User: Which surface of this bacterial type IA DNA topoisomerase does the 76-residue minibinder cover?

Target: MEKKIIGRCPLCGGNVVKTCKGYRCENNIAEQPTCVLNINGIIGNRKMSDEEITELLEHRFILLDGFASKEGKAFPSVLELADNGAINMQSVIGKCPHCSGDIRVGTRAFNCSNYSNQQAPCNFAIWRNIGGHQLSLTEAKEICEKEITSNELEMYRDDGTIYRKRLGLSPDKLQIVKI

Starting binder: SLAEALRRIAERDPARFERIKERLAEEALRRLGDPEVAADIEKMRGFGGIDADNYEDLVRFLRDEGLEDVARELVQ

Computed backbone of the complex, before any changes:
């Protein structure tokens, strides 16, 4: 019975393999372990796929839907593979370019946390789907940090025709604009 | 189209467009019980004001959430 190699361990460079309970670096399995990487196959009441773990190993971050709260309600989260091998669940992806509050991932949009701030409300948001394009975590972070995406994004009109635009910000930094 | 109607309302009568968004957010809470959808609708204040393609994005969102019929009634 051969163990499936899922990817390379970002902590030690060894191979990460699928196990019955999840995913472990070969150097964590060893009789005298030299690596701490041991990822549970179930995180936030959500069963992880091999492909999702491969992406997490490669990029250290992955945005996922389908985690379940104590009440059973589905919610999105960003998983971080930390330097100590821990998996951290995060909602904050960056700072709001308009007000410098936190931008948090939601079901339909990345939202400024100051939306409900009565003293200094902020309506900034980045919809997760723009023009039929599902924004990556990287693209959302680029908008927050650089106020423009590095690449043009492939988008779709209602009639199915394709157009390509970068996403940037209006001068008042409250609107996403296609450039 | 609905996207064109919303764009014209937003351009010609911004106050009416804001009222349409409020009504859609109220209906989202009533039908779906999802405060995130309602909040997302209210955050569309400036979304789409520059490019007609942004109003297609709004309609796509409303269609996916099952609110397209309410929007069609409100633009009449």
């Amino acid at each position: 019975m051969e163990k499936k190699i899922i990817g390379r361990c970002p902590l030690c460079g060894g191979n990460v393999v699928k196990t019955c309970k999840g995913y472990r670096c070969e150097n964590n399995i060893a009789e005298q372990p030299t690596c701490v990487l041991n990822i549970n196959g179930i995180i936030g009441n959500r069963k992880m796929s091999d492909e999702e773990i491969t992406e997490l190993l490669e990029h250290r971050f992955i945005l996922l839907d389908g985690f379940a709260s104590k009440e059973g309600k589905a919610f999105p989260s960003v998983l971080e593979l930390a330097d100590n091998g821990a998996i951290n669940m995060q909602s904050v992806i960056g700072k709001c370019p308009h007000c410098s509050g936190d931008i948090r991932v939601g079901t339909r949009a990345f939202n400024c946390s100051n939306y409900s701030n009565q003293q200094a409300p902020c309506n900034f948001a980045i919809w997760r789907n723009i023009g039929g394009h599902q924004l990556s975590l990287t693209e959302a972070k680029e908008i927050c940090e650089k106020e423009i995406t590095s690449n043009e994004l492939e988008m779709y009109r209602d009639d199915g025709t394709i157009y390509r635009k970068r996403l940037g910000l209006s001068p008042d930094k409250l609107q996403i604009v296609k450039i | 189209s609905l996207a064109e109607a919303l764009r014209r309302i937003a351009e010609r009568d911004p106050a009416r467009f804001e009222r349409i968004k409020e009504r859609l957010a109220e209906e989202a809470l009533r039908r779906l019980g999802d405060p995130e959808v309602a909040a997302d609708i209210e955050k569309m204040r400036g979304f789409g004001g520059i490019d007609a393609d942004n109003y297609e994005d709004l309609v796509r969102f409303l269609r996916d959430e099952g609110l397209e019929d309410v929007a069609r009634e409100l633009v009449q």

Expert: It covers a patch of strands and loops, using its third and fourth helices and the loop between them. The patch includes aromatic Tyr115 and Trp127 and charged Arg108, Arg157, Asp158 and Lys178. Residues numbered above 100 are the target's, and every replacement is in the binder. All structures and outcomes are computed, with effects scored on predicted interfaces and none confirmed by experiment.

User: The first trial puts leucine in place of Val37, arginine in place of Ala39 and aspartate in place of Asn54. What happens?

Expert: In helix 3, Val37 has no steady contact and Ala39 rests on Tyr115; in helix 4, Asn54 hydrogen-bonds to Lys178. Predicted binding is stronger, so this becomes the parent sequence, the baseline for comparison. Leu37 reaches Arg108, Arg39 stays on Tyr115, and salt bridges form from Asp54 to Lys178 and from binder Asp40 to Arg108. Longer reach and complementary charge may both help.

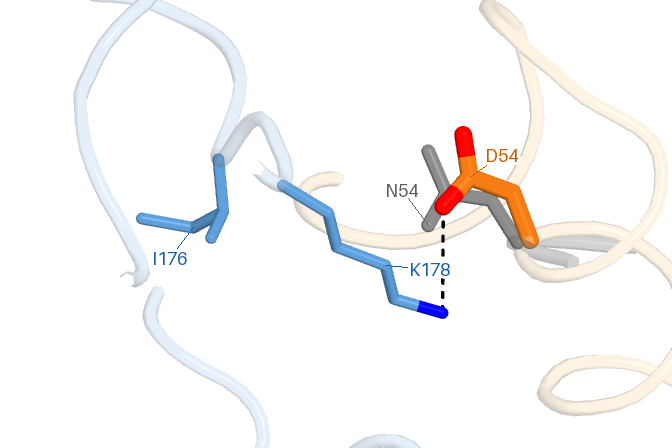
Aspartate in place of Asn54 near Ile176 and Lys178, with the old side chain gray, the new one orange and target residues blue. Each close-up shows one of several predicted models, with close polar atoms joined by dashes; the text counts only contacts that most of the models share.

User: What about glutamine in place of Asp34, tyrosine in place of Gly46 and glutamine in place of Arg60?

Expert: In the loops, Asp34 pairs with Arg108 and Gly46 grazes Ala125 and Ile176. Arg60, in helix 4, touches Gly132, hydrogen-bonds to the Tyr156 backbone and pairs with Asp158. The variant is far inferior by the score. It cannot be placed reliably, perhaps because both charge pairs are removed.

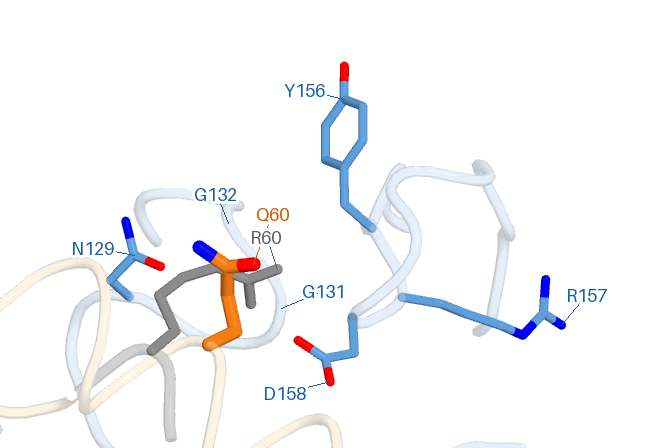
Glutamine in place of Arg60, with Gly132, Tyr156 and Asp158.

User: And arginine in place of Glu36, lysine in place of Arg45 and arginine in place of Glu56?

Expert: Glu36, in helix 3, hydrogen-bonds to Thr107, and loop residue Arg45 to the Asn123 backbone. Glu56, in helix 4, lies against Arg157 and bonds to the Asp158 backbone. The predicted effect is strongly negative. The binder's position becomes uncertain; arginines cannot accept hydrogen bonds as glutamates do, which may contribute.

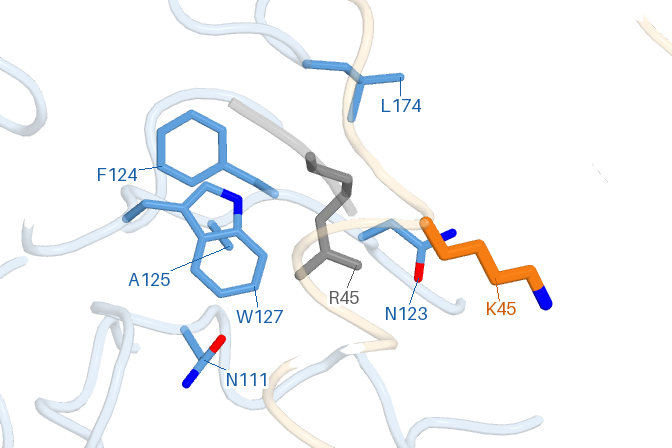
Lysine in place of Arg45, overlaid on the parent's pose near Asn123 and Trp127.

User: Suppose we put alanine in place of Arg45, glutamine in place of Glu56 and asparagine in place of Asp57?

Expert: Arg45 and Glu56 contact Asn123 and Asp158, while neighboring Asp57 bonds to the Gly131 backbone and pairs with Lys178. Predicted binding is much weaker. No dependable arrangement emerges. Amides keep the acids' shape, so charge may matter here, though the loss of Arg45 confounds that reading.

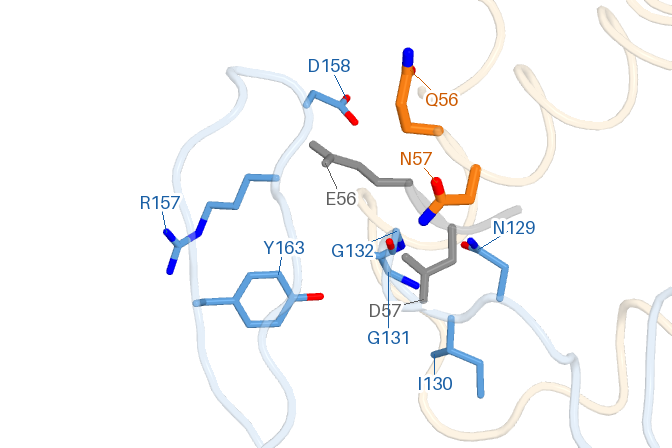
Asparagine in place of Asp57 and glutamine in place of Glu56, near Gly131, Arg157 and Asp158.

User: How does valine in place of Leu37 fare, with aspartate in place of Gly46 and asparagine in place of Asp54?

Expert: Leu37 leans on Arg108, Gly46 skims the target and Asp54 pairs with Lys178. The result is far inferior by the score. Val37 still meets Arg108 and Asp46 touches Gln175, but Asn54 only brushes Lys178 and Asp40 loses its salt bridge. Undoing the earlier charge pairing is a plausible cause.

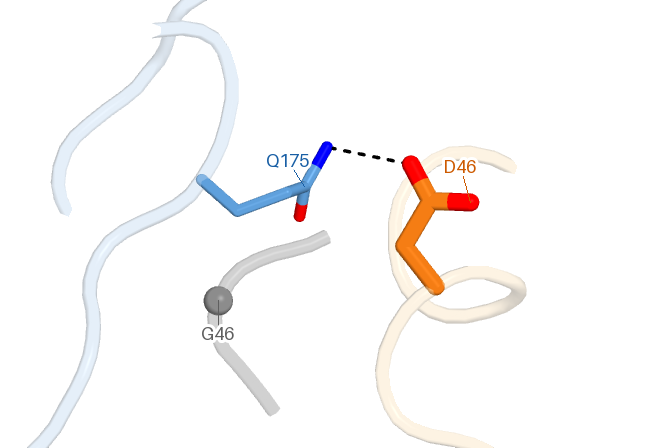
Aspartate in place of Gly46 near Gln175, with the parent overlaid on the new pose.

User: What does lysine in place of Asp53 do alone?

Expert: Asp53, in helix 4, pairs with Arg157, touches Tyr163 and makes a backbone hydrogen bond with Lys178. The predicted effect is negative. Lys53 holds no steady contact, and binder Ile50 leaves Val177. A positive side chain probably suits this basic neighborhood poorly.

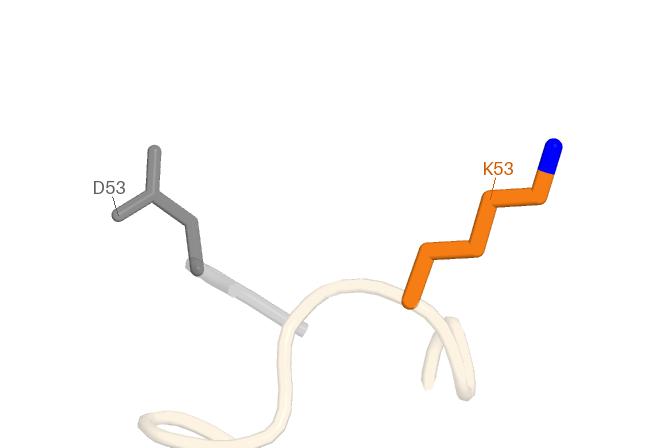
Lysine in place of Asp53, with the parent overlaid on the new pose and no target residue near enough to draw.

User: And tyrosine in place of Arg60?

Expert: Arg60 links the Tyr156 backbone and the Asp158 side chain. With this replacement alone, predicted binding is much weaker. The model finds no convincing placement, presumably because a rigid, neutral ring cannot reproduce arginine's charge and hydrogen bonding.

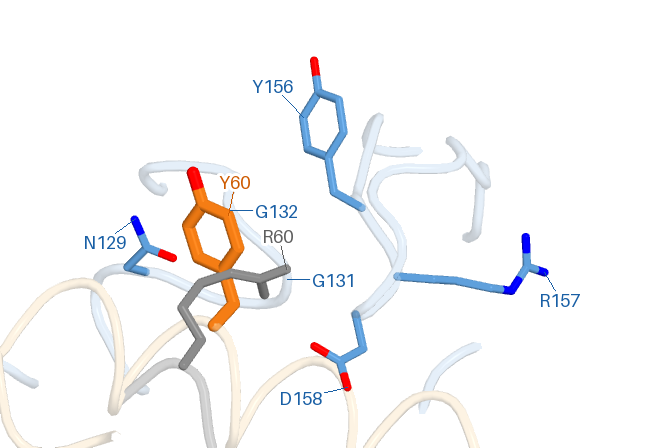
Tyrosine in place of Arg60, with Gly132, Tyr156 and Asp158.

User: What about threonine in place of Leu37?

Expert: Leu37 lies against Arg108. The change is far inferior by the score. Thr37 has no lasting contact, and Ile50 again leaves Val177. A short, polar side chain likely covers Arg108 less well, and its branching is less favorable in a helix.

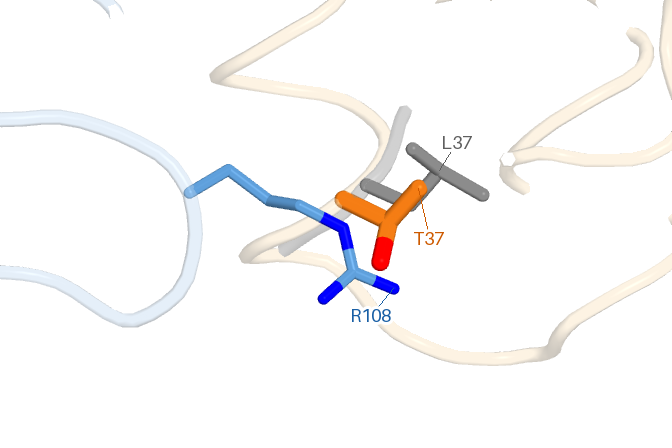
Threonine in place of Leu37, with Arg108.

User: How about glutamine in place of Phe47?

Expert: Phe47, in the connecting loop, rests against Trp127. The predicted effect is positive, and this becomes the parent sequence. Gln47 only grazes Gln175, binder Glu42 gains a hydrogen bond to Tyr115, and Ile50 leaves Val177. These contacts do not clearly explain the gain, but the aromatic ring appears dispensable.

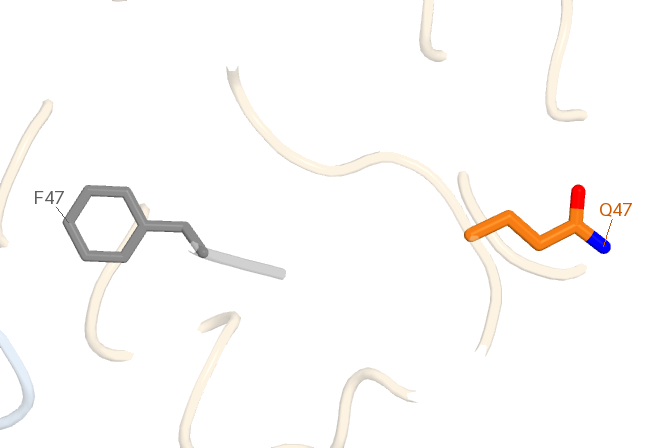
Glutamine in place of Phe47, with the parent overlaid on the new pose and no target residue within drawing range.

User: What comes of arginine in place of Lys43, tyrosine in place of Gly49 and isoleucine in place of Glu56?

Expert: Lys43, in helix 3, hydrogen-bonds to Asn111 and touches Tyr115 and Trp127. Loop residue Gly49 has no steady partner, and Glu56 bonds to the Asp158 backbone. Predicted binding is much weaker. Arg43 keeps the Asn111 bond and Tyr49 brushes Trp127, but Ile56 merely touches Asp158. The Asp53–Arg157 and Glu42–Tyr115 links also vanish, so losing polar contacts may be the cost.

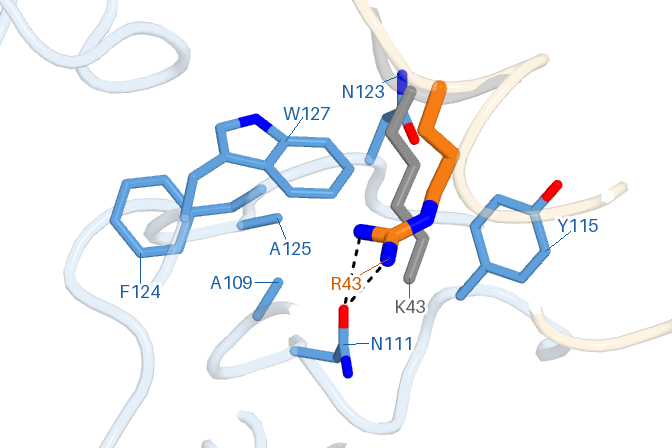
Arginine in place of Lys43, with Asn111, Tyr115 and Trp127.

User: And glutamate in place of Arg8, aspartate in place of Glu18 and alanine in place of Arg39?

Expert: Arg8 and Glu18, in helices 1 and 2, make no regular target contact, while Arg39 rests on Tyr115. The predicted effect is about neutral, and the parent stays. Glu8 and Asp18 remain unengaged and Ala39 still touches Tyr115, suggesting that this contact needs no long side chain.

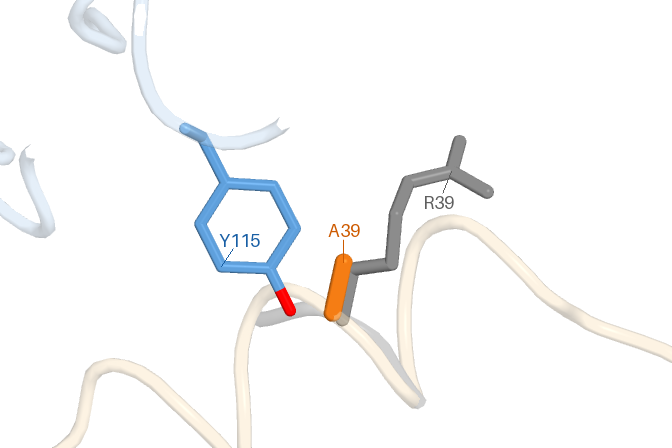
Alanine in place of Arg39, with Tyr115.

User: What if we put histidine in place of Arg39, alanine in place of Arg60 and arginine in place of Glu65?

Expert: Arg39 touches Tyr115, Arg60 pairs with Asp158, and Glu65, in helix 4, pairs with Arg108. The combination is far inferior by the score. Its docking is unresolved. Losing Arg60 fits the earlier pattern, and Arg65 might also repel Arg108.

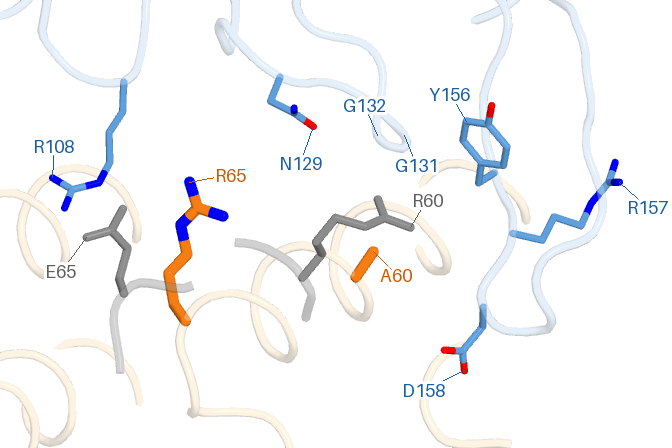
Alanine in place of Arg60 and arginine in place of Glu65, with Arg108, Tyr156 and Asp158.

User: How about aspartate in place of Glu36, tryptophan in place of Asp53 and tyrosine in place of Arg63?

Expert: Glu36 bonds to Thr107, Asp53 pairs with Arg157, and Arg63, in helix 4, pairs with Asp158. The predicted effect is strongly negative. No trustworthy complex results. The aromatics remove charge pairs and Asp36 may fall short of Thr107, but their shares cannot be separated.

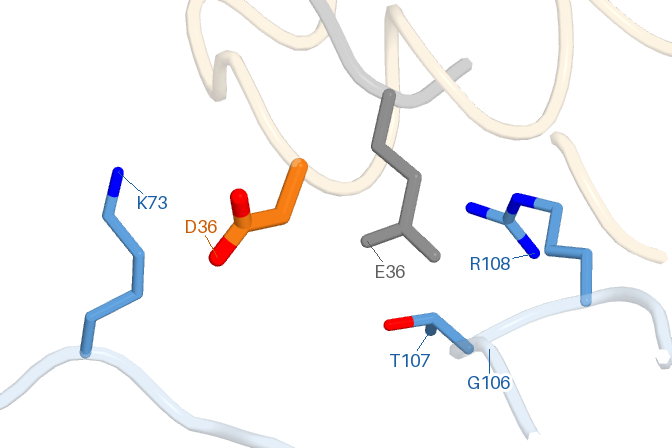
Aspartate in place of Glu36, with the target's Lys73, Thr107 and Arg108.

User: What about arginine in place of Lys43, lysine in place of Gly48 and asparagine in place of Glu65?

Expert: Lys43 bonds to Asn111, loop residue Gly48 skims Gln175, and Glu65 pairs with Arg108. Predicted binding is stronger, and all three enter the parent sequence. Arg43 lies against Asn111 and Tyr115, Lys48 still only skims Gln175, and Asn65 hydrogen-bonds to Arg108. Glu42 loses its Tyr115 bond, but Gln47 settles on Gln175 and Ile50 regains Val177. A better-seated loop may explain the gain, though no single replacement can be credited.

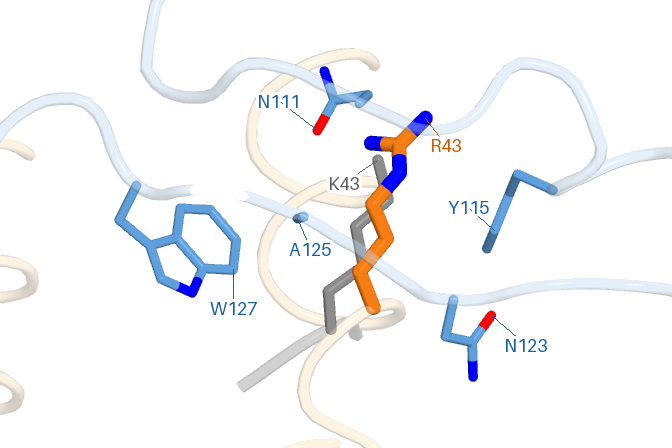
Arginine in place of Lys43, with Asn111, Tyr115 and Trp127.

User: And isoleucine in place of Asp54, lysine in place of Arg60 and glutamine in place of Asn65?

Expert: Asp54 pairs with Lys178, Arg60 engages Gly132, Tyr156 and Asp158, and Asn65 bonds to Arg108. The variant is far inferior by the score. Lys60 and Gln65 keep the polar links but lose their close fit against Gly132 and Arg108, respectively. Ile54 touches Lys178 without a salt bridge, and Ile50 leaves Val177. Lost charge pairing and looser packing could both contribute.

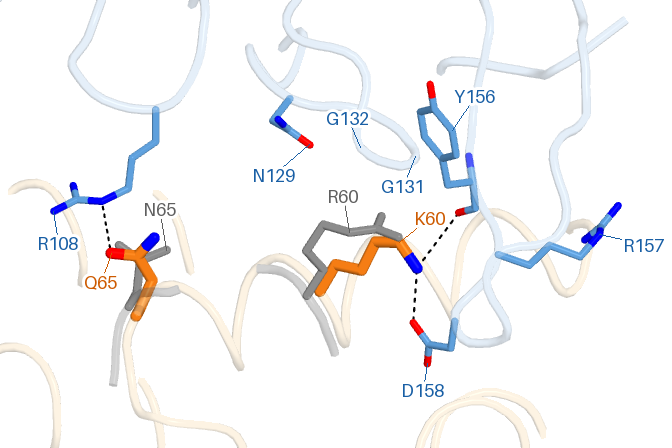
Lysine in place of Arg60 and glutamine in place of Asn65, with Arg108, Gly132, Tyr156 and Asp158.

User: Which design is best overall?

Expert: The one carrying Leu37, Arg39, Arg43, Gln47, Lys48, Asp54 and Asn65. Its predicted binding is much stronger than the starting binder's, and its interface is modelled with confidence.

Final binder: SLAEALRRIAERDPARFERIKERLAEEALRRLGDPELARDIERMRGQKGIDADDYEDLVRFLRDNGLEDVARELVQ

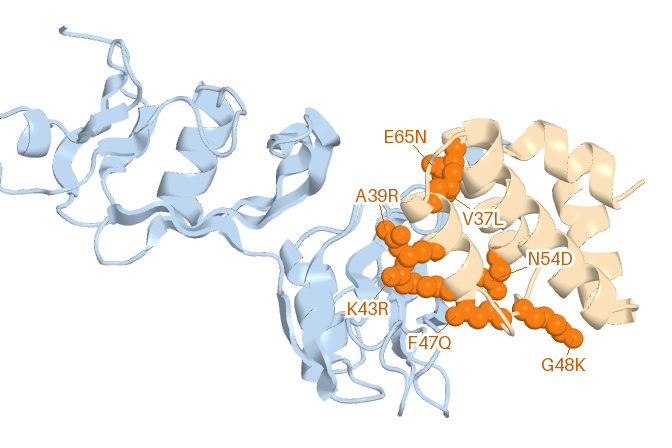
The whole final complex, with the target pale blue, the binder pale orange and side chains that differ from the start as orange spheres.

User: So what does this target want from a binder?

Expert: The predictions favor matched charges along helix 4: acids at binder positions 53, 54 and 57 facing Arg157 and Lys178, and arginines at 60 and 63 facing Asp158. Around Arg108 they favor leucine at 37, acids at 34 and 40, and a hydrogen-bonding partner at 65. Glu36 and Glu56 supply backbone contacts, while Met44 and Phe61 cover Trp127. Position 39 tolerates alanine or arginine, and 47 does better with glutamine than phenylalanine.

Single replacements argue most directly against tyrosine at 60, threonine at 37 and lysine at 53. Combined ones suggest also avoiding any other replacement of Arg60 and the removal of the helix 4 acids at 54, 56 and 57.